The target is a bacterial DUF6314 domain-containing protein.

Target sequence: MSLIGNIFNILKGTWNLQRTITGKQQATASGQGEFLEKSPHHLEYHENMTVQFPEVEHVFSAKKSYLFELHGDAISVFFNEDEPRFFHRFQLENRMTASTLHSCLPDIYKTNYLFQAPNRFTIIHNVTGHQKQYTSETLYTRHFYFSNVLSPDVQA

Starting minibinder sequence: SRAASRRRQRALRRAVRRELRRGRRGDPEAGRKRAIRIVGRAMAEHPEDFERYRAGSANRPSPDPDAFNAIVDELA

Structure prediction before any mutation:
């Protein structure tokens, strides 16, 4: 099993998310994301977030959806639109990190993945472009479901 | 209704312009912050009035991070 294949398997399941956007654009968000296996090489990602903006008392809700495709030693990420649109592709630089850069002119996205543990990873987007300058950092921590009471010594 | 939406939008413009004018007499940053708060409340109460400022497609629905500043600038 390849290192990227192991990462692809680790992604599966439900995650708690904490997101901070800093720079010229600012926001915080929290919620849940889920990677659903559609095939051995395809995950469908959905997130539901509560978003808060500076100076705004109301808290907004937001949804995102991506398609993740495992191909060779890389994972490709697409916006899940009627016609999927390529976002970025990453390969592991080592056991824990991947970085990629893509242009969606006039914007440039630098994306860094840090796979800290099977139950924890971080995604950082650094975005620059016309009128844009921000960093989006999202911490993913695995959400566990219990159908029965489980001890720490018994895990599926 | 469309008539109610137009009334709300006119009232919103007046409120934003008032806060910006008050800011110019003293503290422009504070005036802008108050204007943003007014727009934020309006969008929360009547999101249908702000469809063109909502971020992305249905797959990515939230206000753009810069939406509130853009609306204040337009209404000014």
């Amino acid at each position: 099993m390849s290192l990227i294949g192991n990462i692809f398997n680790i992604l599966k399941g439900t995650w708690n998310l904490q997101r901070t956007i800093t720079g010229k654009q600012q926001a915080t968000a929290s919620g849940q994301g889920e990677f659903l296996e559609k095939s051995p090489h395809h995950l469908e990602y959905h997130e539901n977030m509560t978003v808060q903006f500076p100076e705004v008392e109301h808290v907004f809700s937001a949804k995102k959806s991506y398609l993740f495709e495992l191909h060779g030693d890389a994972i490709s990420v697409f916006f899940n639109e009627d016609e999927p649109r390529f976002f970025h592709r990453f390969q592991l630089e080592n056991r824990m990190t991947a970085s990629t850069l893509h242009s969606c002119l006039p914007d440039i996205y630098k994306t860094n993945y840090l796979f800290q543990a099977p139950n924890r990873f971080t995604i950082i987007h650094n975005v620059t472009g016309h009128q844009k300058q921000y960093t989006s950092e999202t911490l993913y921590t695995r959400h566990f479901y219990f159908s029965n009471v489980l001890s720490p010594d018994v895990q599926a | 209704s469309r008539a109610a939406s137009r009334r709300r939008q006119r009232a919103l413009r007046r409120a934003v312009r008032r806060e910006l004018r008050r800011g110019r007499r003293g503290d422009p940053e504070a005036g802008r912050k108050r204007a943003i708060r007014i727009v934020g409340r309006a969008m929360a109460e009547h999101p249908e009035d702000f469809e063109r400022y909502r971020a992305g497609s249905a797959n990515r629905p939230s206000p753009d991070p810069d939406a509130f500043n853009a609306i204040v600038d337009e209404l000014a």

All structures and binding outcomes here are computed, not measured.

Problem: What happens when the starting binder takes Lys33Tyr in helix 2 and Pro63Leu in a loop?

Solution: Computed binding goes down. In the parent, Lys33 rests against the target's Glu55, and Pro63 against its Phe53 and Phe60. The variant cannot be placed reliably on the target. Losing a positive charge beside an acid could matter, as could loosening the loop, but the trial does not separate the two.

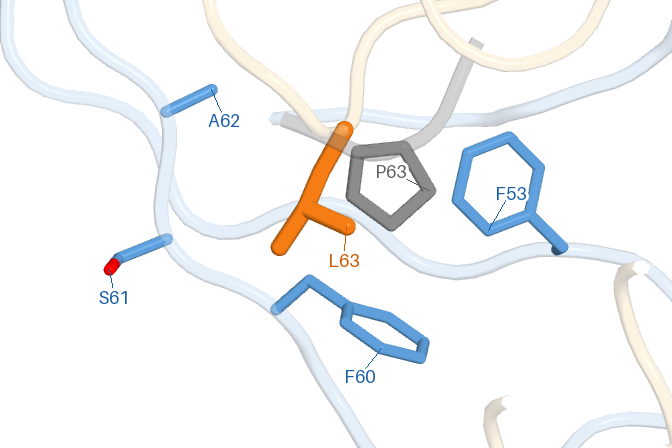
Pro63Leu near target Phe53, Phe60, Ser61 and Ala62, with the old side chain gray, the new one orange and target residues blue. Only one of the repeated predictions is pictured each time, with dashes for its possible hydrogen bonds; a bond that most other predictions lack is treated as absent in the text.

Problem: How does the starting binder fare with the loop mutation Asp66Ile?

Solution: Computed binding goes up, and this variant becomes the parent. Asp66 lay against the target's Gln25, whereas Ile66 meets its Phe53, a natural partner for a hydrophobic side chain. The binder also shifts, so that its Asp64 gains hydrogen bonds to target Tyr109 and Tyr134 and contact with Lys132. The benefit may come from this repositioning as much as from the isoleucine's own contact.

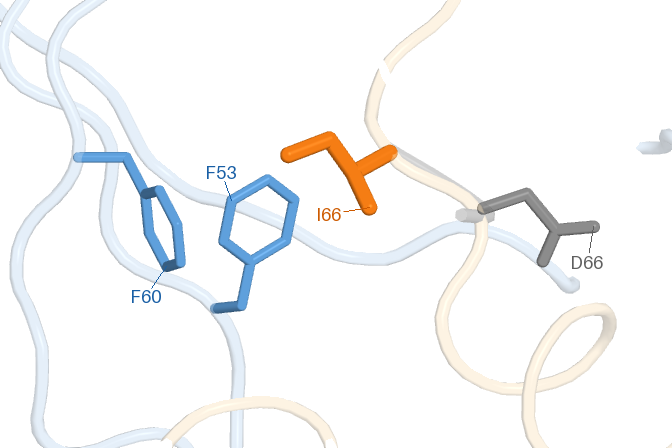
Asp66Ile near target Phe53 and Phe60, with the old binder laid onto the new pose.

Problem: What follows from combining Pro63Met in the loop with Phe68Asn in helix 4?

Solution: Computed binding drops sharply. In the shifted parent, Pro63 sits against target Phe79 and Tyr109, and its backbone hydrogen-bonds to target Lys64. The binder's Phe68 covers a hydrophobic patch formed by target Phe53, Val56 and Phe60. No dependable arrangement emerges for the variant. A small polar asparagine seems ill suited to that patch, though the methionine may share the blame.

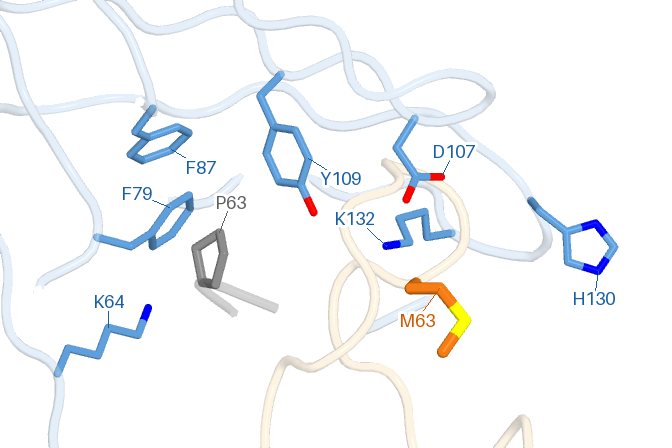
Pro63Met near target Lys64, Phe79 and Tyr109, with the variant laid onto the parent's pose.

Problem: What does Asp64Gly do in the binder's loop?

Solution: It sends computed binding far down. Asp64 hydrogen-bonds to the target's Tyr109 and Tyr134 and forms a salt bridge with its Lys132. Glycine keeps only a faint contact with Tyr134. Tyrosine hydroxyls and a positive lysine make a good site for a carboxylate, so the aspartate appears to be an anchor. Glycine's flexibility may add to the cost.

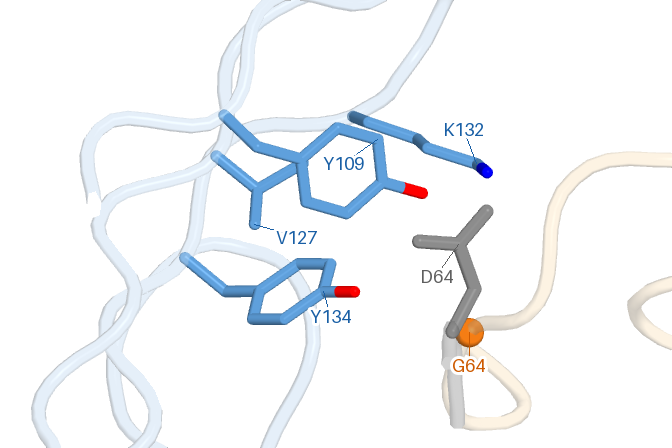
Asp64Gly with target Tyr109, Val127, Lys132 and Tyr134.

Problem: What is the effect of Lys33Asn in helix 2?

Solution: Computed binding falls steeply. The parent's Lys33 lies along target Glu55, and with asparagine the binder's position becomes uncertain. The shorter, neutral side chain probably cannot match lysine's reach or its attraction to the acid.

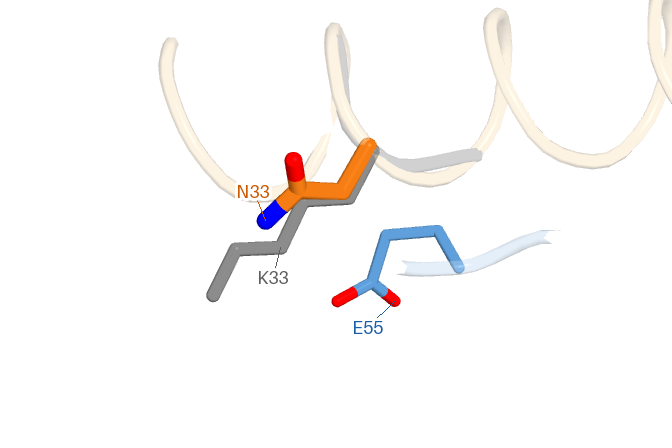
Lys33Asn near target Glu55, with the variant laid onto the parent's pose.

Problem: How do Ile36Asn and Ala44Ile, both in helix 2, affect the design?

Solution: There is a large fall in computed binding. Ile36 only grazes the target's Pro54, Glu55 and Val56, while Ala44 sits against its His58. The variant finds no reliable fit. Isoleucine might crowd the histidine, or asparagine might weaken the helix, and either could account for the result.

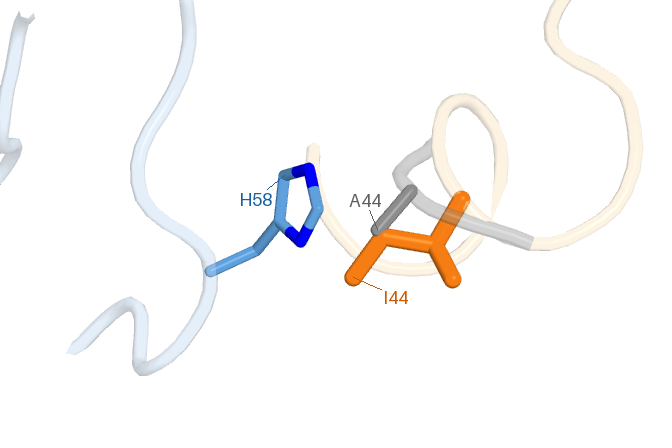
Ala44Ile beside target His58.

Problem: Where does Phe68Tyr, in helix 4, take computed binding?

Solution: Far down. Phe68 nestles among target Phe53, Val56 and Phe60, and adding just a hydroxyl leaves the complex without a trustworthy structure. The likely explanation is that this hydrophobic patch has no room or hydrogen-bonding partner for a polar group.

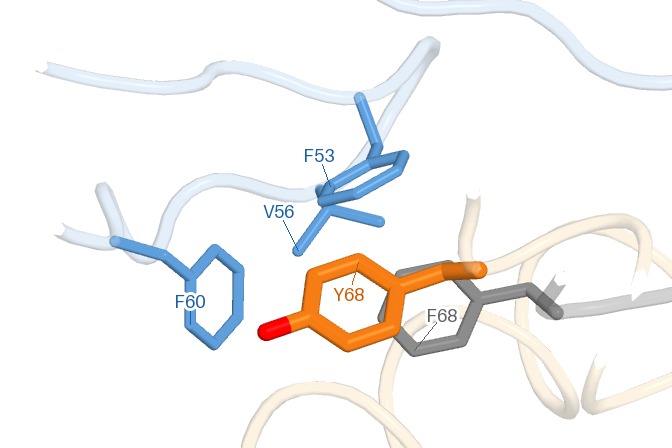
Phe68Tyr with target Phe53, Val56 and Phe60.

Problem: What comes of Arg37Glu in helix 2?

Solution: Computed binding goes down heavily. Arg37 forms a salt bridge with the target's Glu55, and the variant has no well-defined placement. Reversing the charge removes that pairing and presumably sets one acid against another.

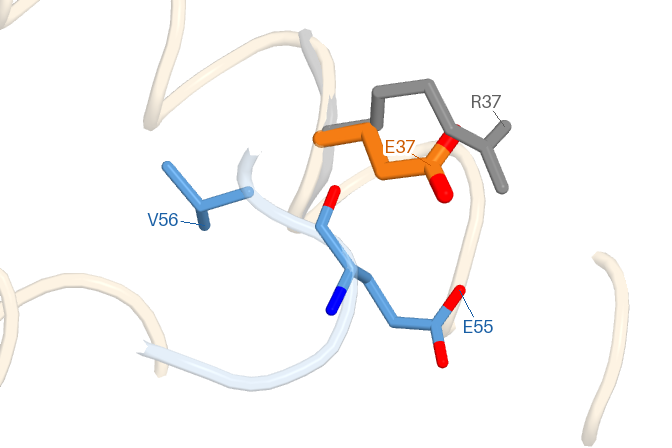
Arg37Glu near target Glu55 and Val56, with the variant laid onto the parent's pose.

Problem: How does the binder respond to Pro65Trp in its loop?

Solution: Its computed binding plunges. Pro65 fits against target Ile21, Gln25 and Tyr134, but with tryptophan no convincing complex is predicted. The large ring may overfill the space, and losing proline's backbone constraint could disturb the neighboring Asp64.

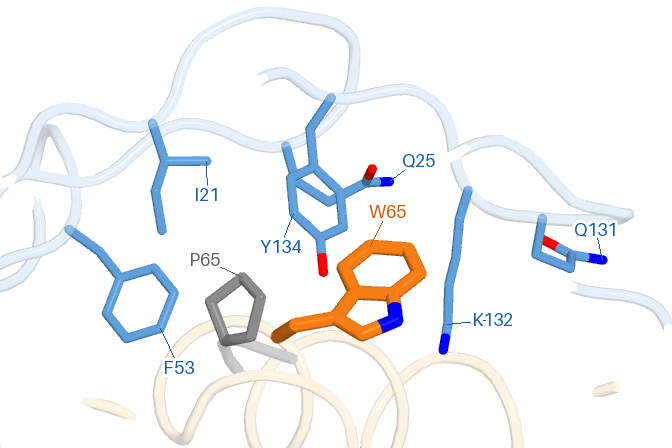
Pro65Trp near target Ile21, Gln25 and Tyr134.

Problem: What happens with Ile36Ser in helix 2?

Solution: Computed binding is much lower. Ile36 merely brushes target Pro54, Glu55 and Val56, yet the serine variant cannot be positioned with any certainty. Such light contacts do not explain the loss. Isoleucine may support the binder's own fold, which would also fit the earlier result involving asparagine here.

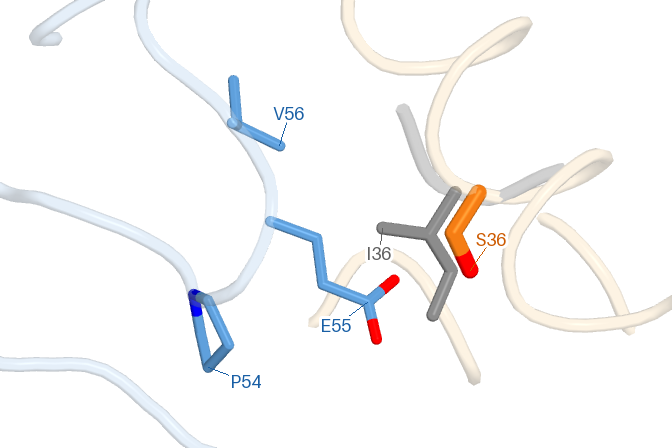
Ile36Ser with target Pro54, Glu55 and Val56.

Problem: What do Pro61Tyr in the loop and Phe68Leu in helix 4 do together?

Solution: They bring computed binding down a long way. Pro61 touches target Glu81 and hydrogen-bonds through its backbone to target Arg85, while Phe68 occupies the hydrophobic patch. The variant's placement is unresolved. Tyrosine could reshape the loop, and leucine lacks phenylalanine's broad, flat face, but neither effect is isolated.

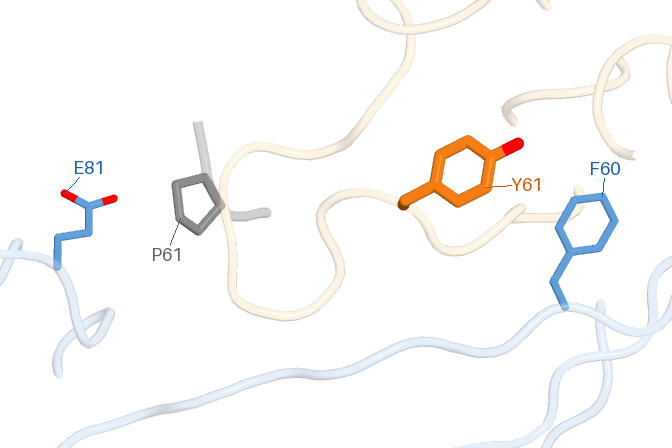
Pro61Tyr near target Phe60 and Glu81, with the variant laid onto the parent's pose.

Problem: How does the loop mutation Ala67Val turn out?

Solution: Computed binding declines sharply. Ala67 rests on the target's Gln25, and valine leaves the binder without a settled position. Valine branches close to the backbone, which may be awkward just before helix 4, and its side chain offers glutamine no hydrogen bond.

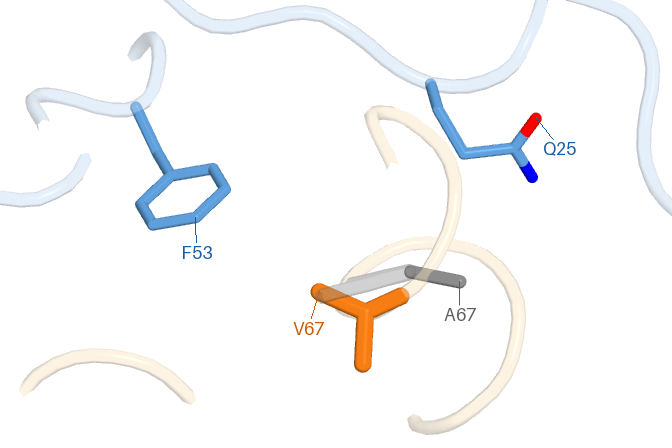
Ala67Val near target Gln25 and Phe53, with the variant laid onto the parent's pose.

Problem: What results from Lys33Arg in helix 2 together with Asn69Lys in helix 4?

Solution: A steep drop in computed binding results. Lys33 contacts target Glu55, Asn69 lies just within reach of target Lys24, and the variant yields no credible arrangement. Arginine preserves the charge at position 33, so its different shape may be at fault. Alternatively, the new lysine at 69 may be repelled by Lys24.

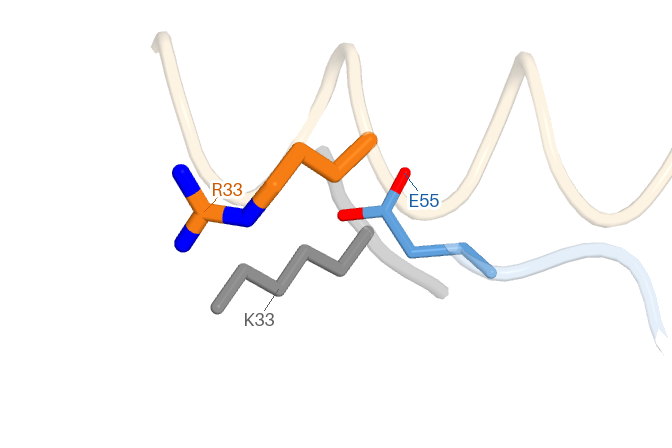
Lys33Arg beside target Glu55.

Problem: How does the loop mutation Ala67Asp turn out?

Solution: Computed binding rises, and the mutation joins Asp66Ile in the new parent. Aspartate keeps alanine's contact with target Gln25 and adds a hydrogen bond to it. A carboxylate can accept a hydrogen bond from glutamine's amide, which plausibly explains why it helps where the similarly sized valine does harm.

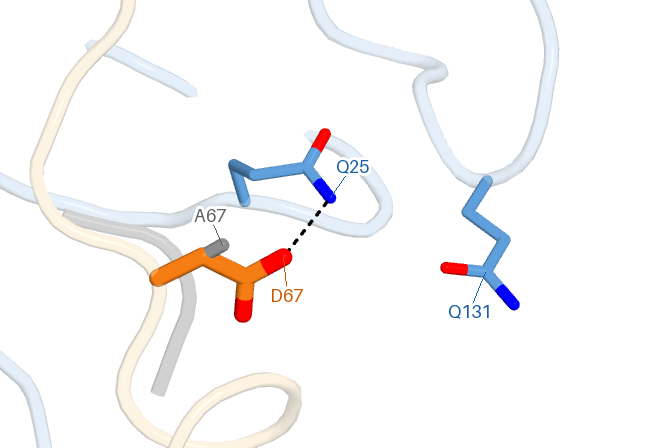
Ala67Asp with target Gln25 and Gln131.

Problem: What is the effect of Phe68His in helix 4?

Solution: Computed binding goes down by a wide margin. Histidine still meets target Phe53 and Val56 but loses phenylalanine's contact with Phe60. Its ring is smaller and more polar. Taken with the tyrosine result, this suggests that the patch needs both the size and the nonpolar character of phenylalanine.

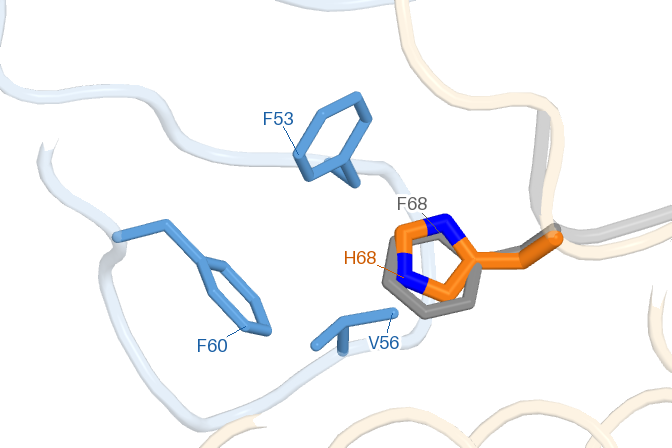
Phe68His with target Phe53, Val56 and Phe60.

Problem: What follows from Ala30Glu and Met43Trp, both in helix 2?

Solution: Computed binding goes up, and both mutations are carried forward. Neither residue at position 30 makes steady contact with the target. Trp43, like the methionine, leans on target Phe60, now with a broad aromatic surface. The binder shifts as well: compared with the parent, Ile66 gains contact with Phe60 and Pro61 gains a backbone hydrogen bond to target Arg85, while Asp64 stops pressing against target Tyr109. Tryptophan is the more obvious contributor, but an indirect effect of the glutamate cannot be excluded.

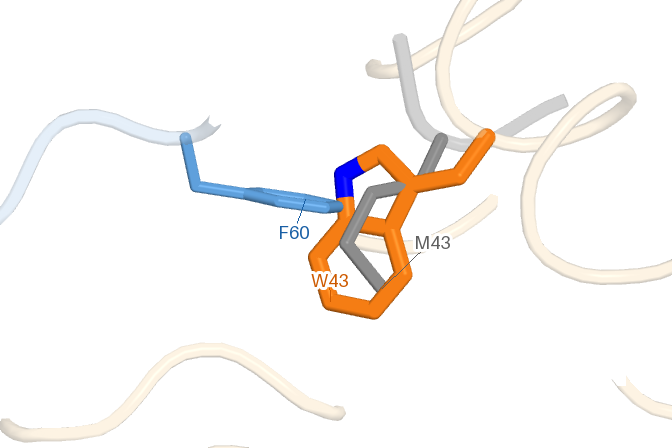
Met43Trp beside target Phe60.

Problem: What happens when Asp67Asn in the loop is paired with Asn69Arg in helix 4?

Solution: Computed binding falls, so the parent stays. Asn67 still touches target Gln25 but lacks aspartate's hydrogen bond, and Arg69 skims target Lys24 much as asparagine did. The binder's Pro61 also loses its backbone hydrogen bond to target Arg85. The missing bonds, or a positive charge near Lys24, could explain the decline.

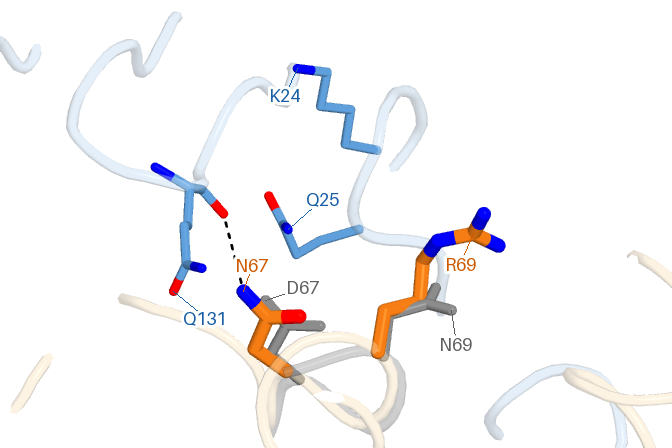
Asp67Asn and Asn69Arg with target Lys24, Gln25 and Gln131.

The best design overall carries Ala30Glu, Met43Trp, Asp66Ile and Ala67Asp. Its computed binding is far above that of the starting binder, and its interface is predicted with confidence.

Final sequence: SRAASRRRQRALRRAVRRELRRGRRGDPEEGRKRAIRIVGRAWAEHPEDFERYRAGSANRPSPDPIDFNAIVDELA

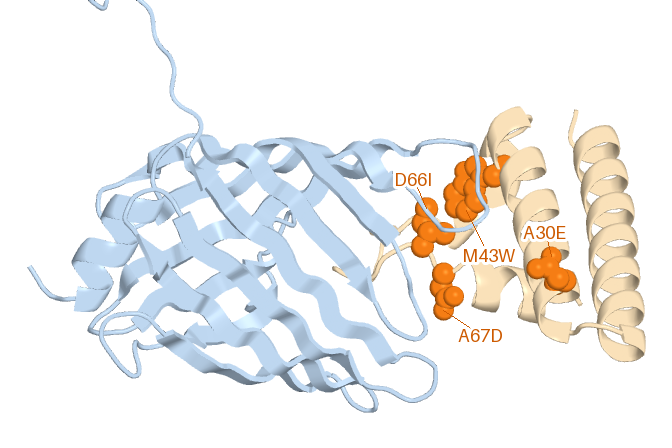
The final complex, with the target pale blue, the binder pale orange and the side chains that differ from the start as orange spheres.

The predictions favor a binder that covers the target's Phe53, Val56 and Phe60 with hydrophobic side chains. That means phenylalanine at binder position 68, supported by isoleucine at 66 and probably tryptophan at 43. Beside this patch they favor short acidic residues: Asp64 for the target's Tyr109, Lys132 and Tyr134, and Asp67 for its Gln25. Proline suits position 65, and the prolines at 61 and 63 seem worth keeping, although they were changed only alongside other mutations. In helix 2, the predictions favor Lys33 and Arg37 facing the target's Glu55, with hydrophobic Ile36 nearby and, less certainly, a small Ala44 against its His58.

They disfavor polar rings at binder position 68, loss of the carboxylate at 64, great bulk at 65 and valine at 67. Also best avoided are an acid at 37 and short polar residues at 33 or 36. A positive charge at 69 is suspect too, though it was never tried alone.